Designing a minibinder for the Mth938-like domain-containing protein

How can a small protein hold a surface that is part exposed backbone, part greasy and part charged? This site on the Mth938-like domain-containing protein offers all three: strands with hydrogen bonds to satisfy, a helix lined with alanine and leucine, and acidic and basic side chains scattered around them.

The target sequence is: MELVLDKPEGYLFIRRQADDSITVMDRTLRRSFILARRQLLEDWPITHAGQLDAALAAPIMALKPELVLLGTGPTQIFPSSDVLALFVDQGIGVEVMSNASAARTHGLLAAEGRQVVAAFILAEPSRPGE

The starting minibinder, 82 residues long, is: MTLEEFKKKYGNIYTYKIKGNLIKMLYAFEAPDEEDPGGYDLEILRAKFPLSNPNPTEEEKVEAMLKMLEKAREIAKEIASQ

Folding the sequences together gives this model.
Amino acid sequence: MELVLDKPEGYLFIRRQADDSITVMDRTLRRSFILARRQLLEDWPITHAGQLDAALAAPIMALKPELVLLGTGPTQIFPSSDVLALFVDQGIGVEVMSNASAARTHGLLAAEGRQVVAAFILAEPSRPGE
Amino acid sequence: MTLEEFKKKYGNIYTYKIKGNLIKMLYAFEAPDEEDPGGYDLEILRAKFPLSNPNPTEEEKVEAMLKMLEKAREIAKEIASQ
């Protein structure tokens, strides 16, 4: 029996997660983003799963994923059924989960060599005094 | 338990592939960052082990994966407690 720490090769990986940020490779992201195997799409202008619509889904669709992991923040929040139908109509699987679960699942699937797209929704940073 | 039961119970933190008597597993865990205690690193443990039976039964496969799961959790605890 052999147990070793895996060394990510050939894909962009999530190195670190904190309460209000996720680090991909050497970039720490505090706003929502979309992560494909070899592409990181920053500046995804969504802050809550309820906002997801056809326009906000379009960058994900353009990557032509076989499976989408949708991280909706600290807890699972399902987007509207109309939005989920957009993915189903294109033959795209969608798994909705917390950001922590999505990051972990992305790590497992990418390490297996799967073509997965992970989209992470991060709420706007808290303002001082809120 | 069966392979399907194992997959249902552990599939969100483990993945596996079985080729004949060779089992490969991946286990994801969170490790604290000594330099930044406000977050954690994401790590993957990879296990590779052959079974002695060249045509292992489903029970033999599941038993081996459960033993590996136990060992992986111990190693992850050690790494996370540093």

Every structure and binding outcome here comes from prediction, and none from measurement.

At the start, the binder's third strand pairs with the target's backbone, its first two strands cover the target helix, and its second helix meets the target's N-terminal segment. Each trial mutates the working design, meaning the best binder so far, and is judged against it.

What happens with Y40K, in the binder's third strand? Predicted binding stays about level. The tyrosine rests against target Q17 and hydrogen-bonds to it, while lysine keeps only the bond between the two backbones. The ring therefore seems dispensable, but the starting sequence remains the working design.

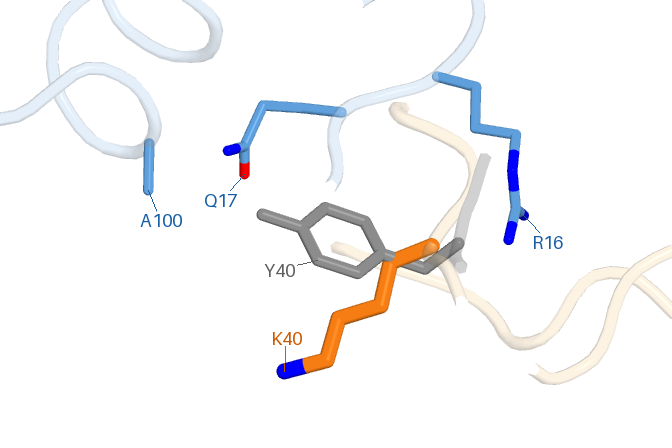
Binder mutation Y40K is shown with the old side chain in gray, the new one in orange, and target R16, Q17 and A100 in blue. These views use one predicted model apiece and draw its polar contacts as dashes; some don't hold up in repeat predictions, and the text doesn't count them.

How does A28Y, in the second strand, fare? It is predicted to bind worse. The alanine sits against target R104 and L108, and with tyrosine the binder can no longer be placed reliably. A space that suits a methyl group probably cannot take an aromatic ring.

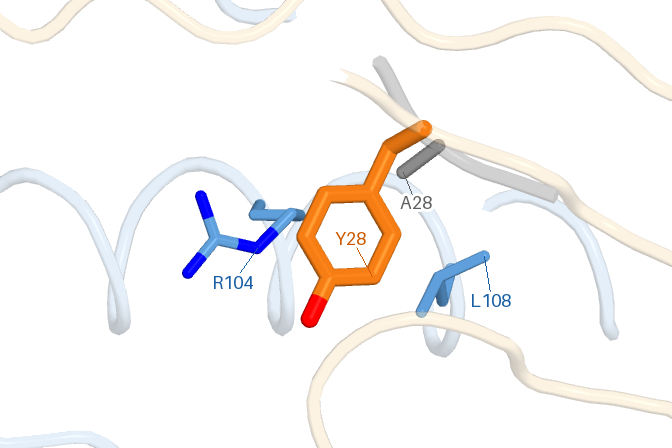
A28Y is laid onto the earlier design's pose, beside target R104 and L108.

What about L26E, on the same strand? The predicted loss is large. Leucine covers target A111, whereas the glutamate variant has no dependable bound arrangement. Putting a charge against that nonpolar spot is likely costly, and nearby target E112 may repel it.

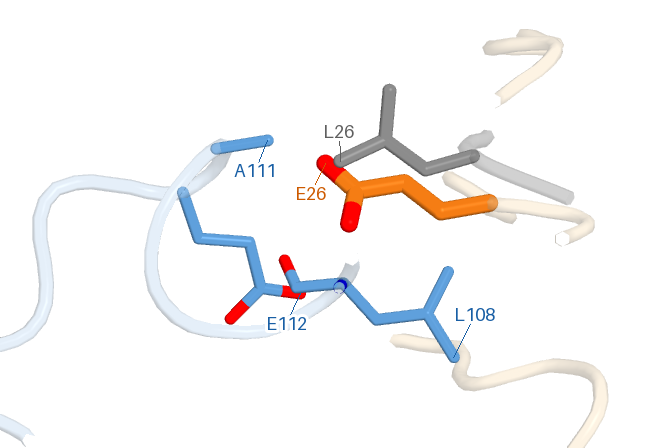
L26E appears with target L108, A111 and E112.

What follows from combining L45S in the third strand with K71Q in the second helix? Computed binding goes down sharply. The original side chains lie against target L5 and L3, respectively, and the variant's position on the target is uncertain. Losing nonpolar cover for those leucines is a plausible cause, although neither mutation is tested alone.

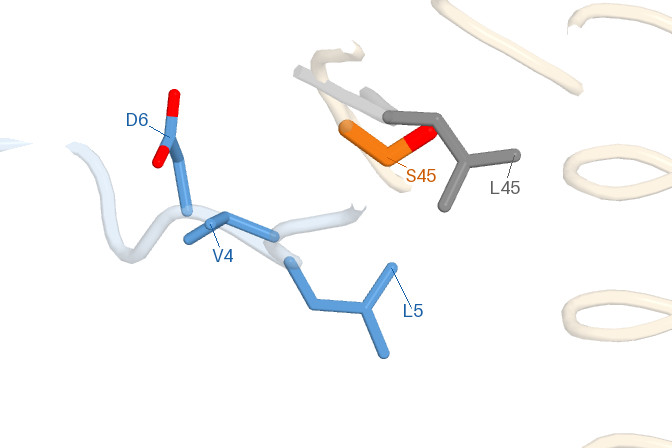
L45S is shown near target V4, L5 and D6.

Where do D36P, in the loop before the third strand, and L42I, within that strand, leave the design? The predicted effect is neutral, and neither is kept. Isoleucine retains leucine's contacts with target I14 and A103 and its backbone bond to target R15. Proline gives up the aspartate's salt bridge and hydrogen bond to target R16, and binder D41 loses its bridge too, suggesting that not every link to this arginine is needed.

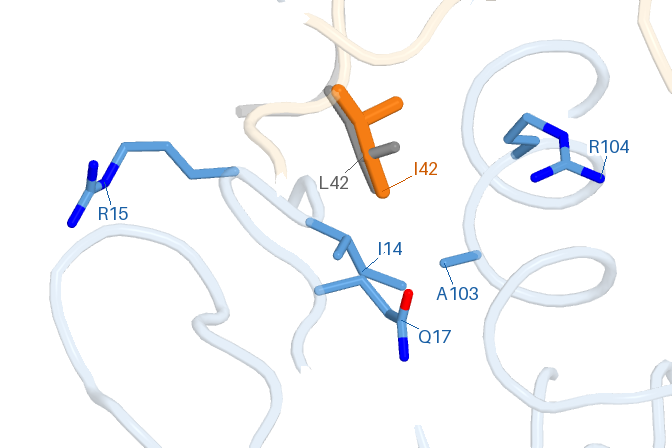
L42I is shown among target I14, R15, Q17, A103 and R104.

What does G39A do at the end of that loop? It brings a predicted gain. Glycine only grazes the target, but alanine settles against target R16 and A18. The added methyl may fill a small gap and stiffen the loop, outweighing contacts that binder D36 and D41 lose with the same arginine. G39A joins the working design.

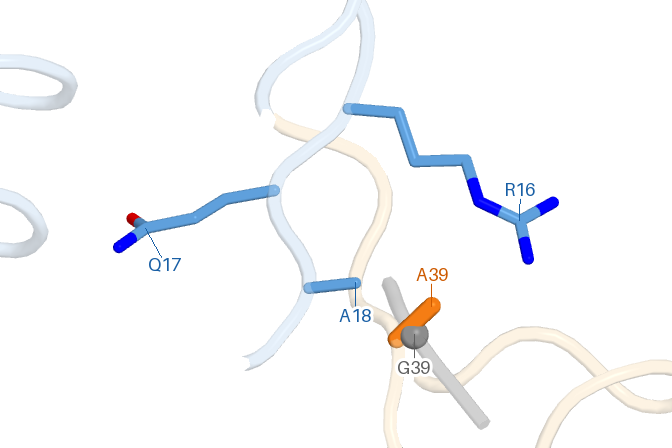
G39A appears beside target R16, Q17 and A18.

How does the third strand respond to D41A with R46P? The predicted effect is negative, and the binder sits differently. Binder R46 pairs with the backbone of target V4 and forms a salt bridge with target D6; proline instead bonds to the backbone of D6 and touches target D6, P8 and F13. Binder A41 meets target R16 and A18, where aspartate makes little contact. Proline's lack of an amide hydrogen may upset the original pairing, but the effects of the two mutations cannot be separated.

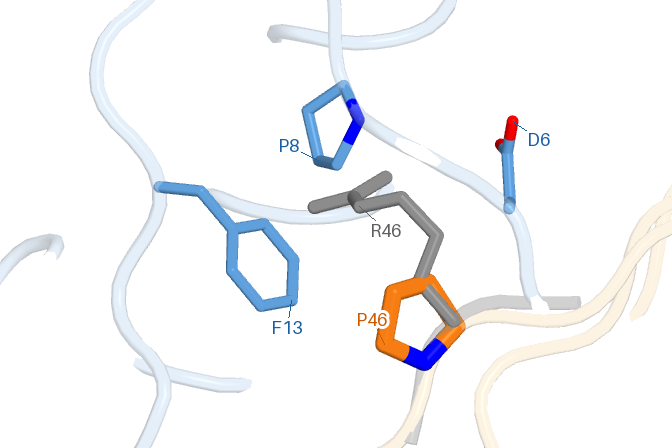
R46P is shown with target D6, P8 and F13, with the old binder laid onto the new pose.

What if two strand leucines become tyrosines, through L26Y and L42Y? Computed binding goes down. Binder Y26 touches target A111 and E112, as leucine does in the working design. Binder Y42 keeps the old contacts, reaches target R16 and R104, and hydrogen-bonds to target Q17. Elsewhere, binder A39 leaves target R16 and binder K48 loses a backbone bond to target E2, so the added bulk may disturb the wider fit.

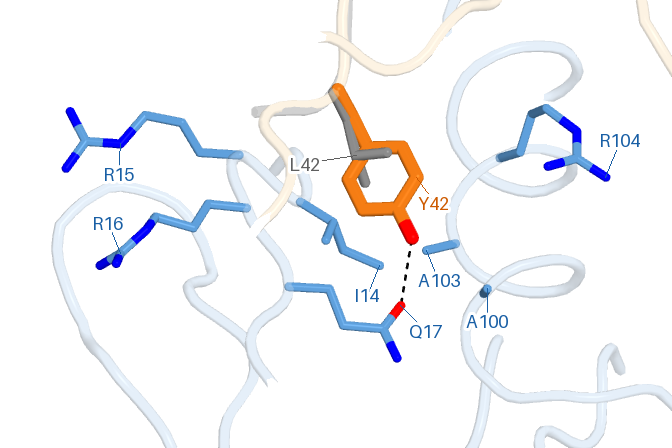
L42Y is drawn with target I14, R15, R16, Q17, A100, A103 and R104.

And what of L42S alone, which puts a small polar residue in the third strand? Predicted binding hardly moves, and the working design stays as it is. Serine loses leucine's contacts with target I14 and A103 but preserves the backbone bond to target R15, so the side-chain packing appears optional.

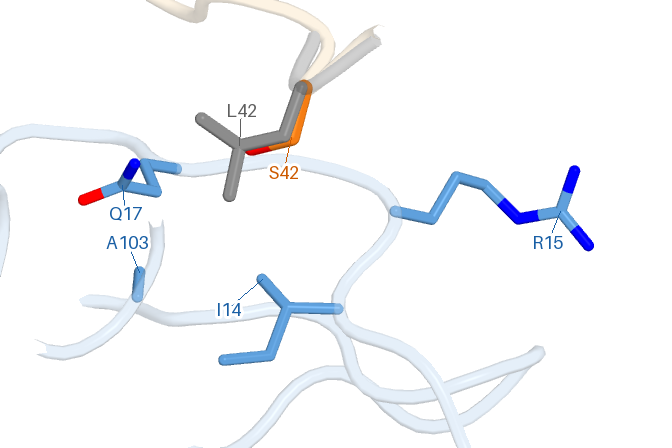
L42S appears with target I14, R15, Q17 and A103.

Further along the third strand, what does R46Y do? The predicted effect is strongly negative. Tyrosine keeps the backbone bond to target V4 and leans on that residue, but cannot replace arginine's salt bridge with target D6. The proline variant lacks that bridge as well, so the charge pair seems important.

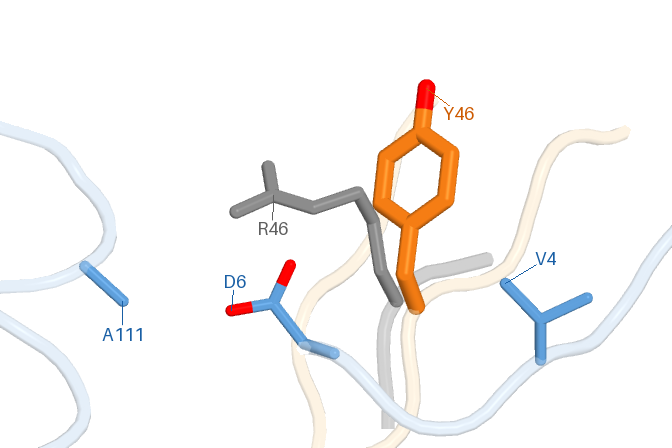
R46Y is shown with target V4, D6 and A111.

How does L42V, on the same strand, compare with the working design? This variant is predicted to bind worse. Valine keeps the bond to target R15 and touches target A103 but not I14, while binder D33 and A39 lose some packing. Since serine is tolerated, the missing I14 contact does not explain the result, and the cause remains unclear.

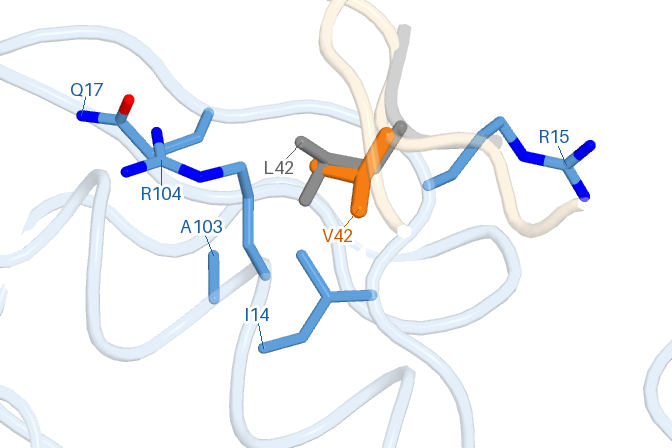
L42V is shown among target I14, R15, Q17, A103 and R104.

What comes of K71F and I75W together in the second helix? The result is a predicted loss. Lysine touches target M1 and L3, but phenylalanine reaches only M1. Tryptophan keeps isoleucine's contact with target L3 and adds target V4, while binder A47 loses touch with target L3. Together, the rings may crowd this end of the target.

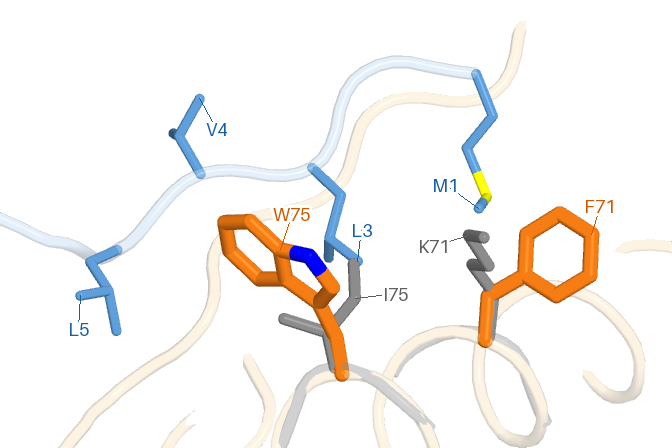
K71F and I75W appear with target M1, L3, V4 and L5.

Back in the third strand, what is the effect of Y40P? Computed binding goes down. Tyrosine forms a backbone hydrogen bond with target Q17, whereas proline scarcely meets that residue, and neighboring binder A39 loses its packing against target R16 and A18. The earlier lysine variant keeps the bond at no predicted cost, so this position seems to need an ordinary backbone more than a particular side chain.

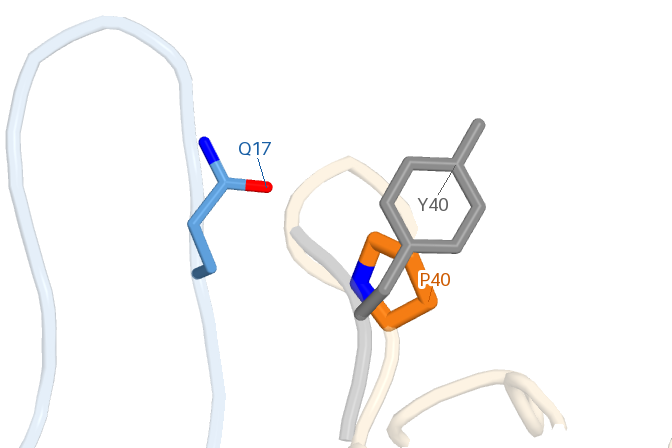
Y40P is shown beside target Q17.

What happens when the loop before that strand takes D33S and E34K? Computed binding goes up. Serine replaces the aspartate's salt bridge to target R16 with a hydrogen bond, and position 34 has no lasting target contact before or after. Binder E35 and D41 now form salt bridges with target R16, and binder D36 rests against it. The loop may be arranging its remaining acids more favorably, though neither mutation can take the credit alone. Both enter the working design.

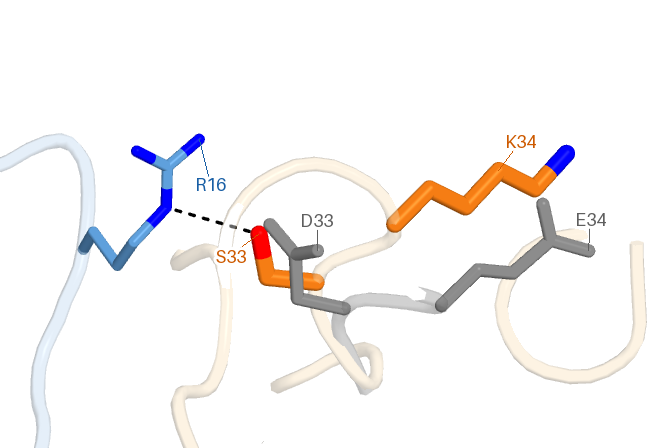
D33S and E34K are shown with target R16.

How does I75V, in the second helix, turn out? Predicted binding is essentially unchanged, so isoleucine stays. Valine still reaches target L3, although binder A47 and K71 no longer do. A slightly shorter nonpolar side chain appears sufficient here.

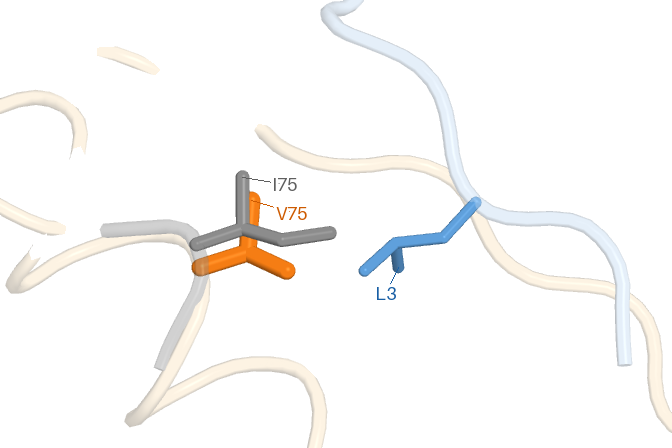
I75V appears beside target L3.

What does L26H do in the second strand? Its predicted effect is negative. Leucine spans target A111 and E112, while histidine touches only A111. Taken with the glutamate variant, and less directly the double tyrosine variant, this suggests a preference for an aliphatic side chain over a charge or a polar ring.

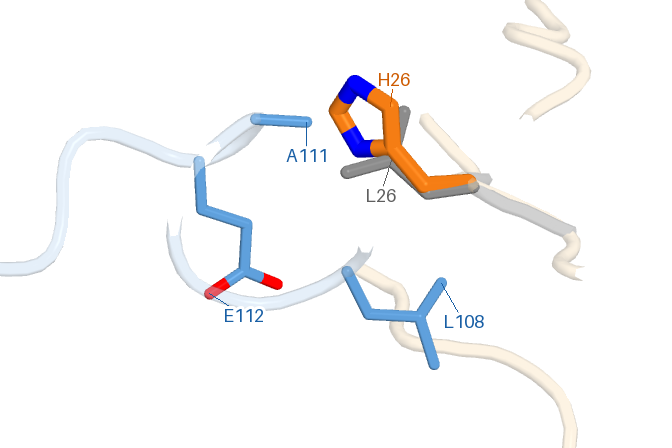
L26H is drawn with target L108, A111 and E112.

What about Y14L, in the first strand? The variant is predicted to bind better and becomes the working design. Both side chains merely brush target L108, so direct contacts do not explain the difference. Elsewhere, binder A28 gains contact with target R104, and binder M68 and A72 with target L3, while binder K48 and K71 lose contacts at the target's N-terminus. A subtle change in how the binder sits is one possibility.

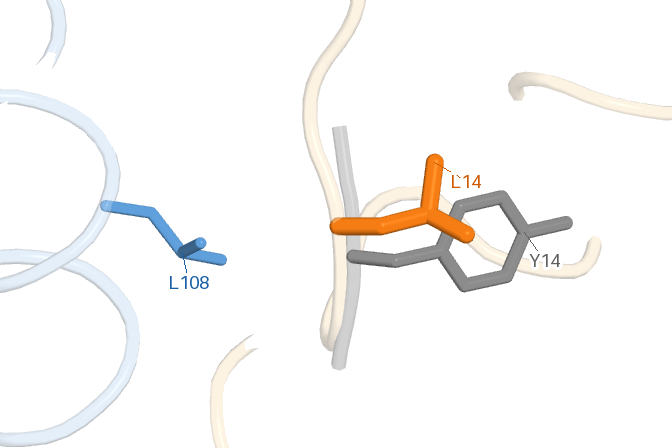
Y14L is shown near target L108.

The best design of the series carries Y14L, D33S, E34K and G39A, and is predicted to bind far better than the start, with a confidently modelled interface.

Its sequence is: MTLEEFKKKYGNILTYKIKGNLIKMLYAFEAPSKEDPGAYDLEILRAKFPLSNPNPTEEEKVEAMLKMLEKAREIAKEIASQ

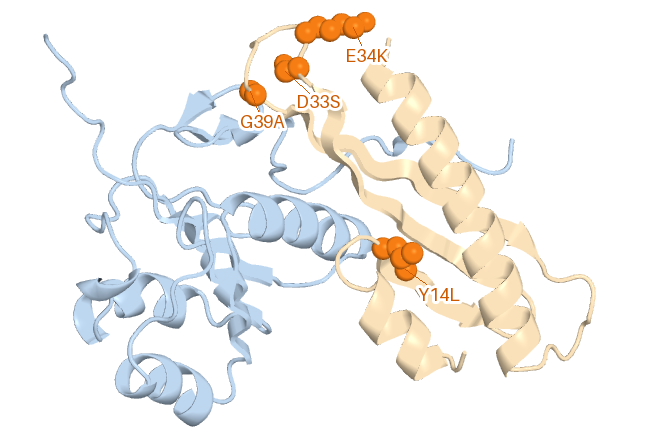
The final complex has the target in pale blue, the binder in pale orange, and the side chains that differ from the start as orange spheres.

What, then, does this target want from a binder? The predictions favor a third strand whose positions 40, 42, 44 and 46 pair with the backbone of target Q17, R15, D6 and V4, with binder R46 also forming a salt bridge to target D6. Against the target helix they favor leucine at binder position 26 and a small alanine at 28, flanked by polar links from binder T15 to target E112 and from binder E30 to target R104. Around target L3 and L5 they favor moderately sized nonpolar groups, such as binder L45 and an isoleucine or valine at 75. In the best model, target R16 meets the methyl of binder A39, a hydrogen bond from binder S33, and the charges of binder E35 and D41. The predictions disfavor proline in the pairing strand, polar groups at binder position 26, valine at 42, and aromatic bulk at 28, at 46, or at 71 and 75 together.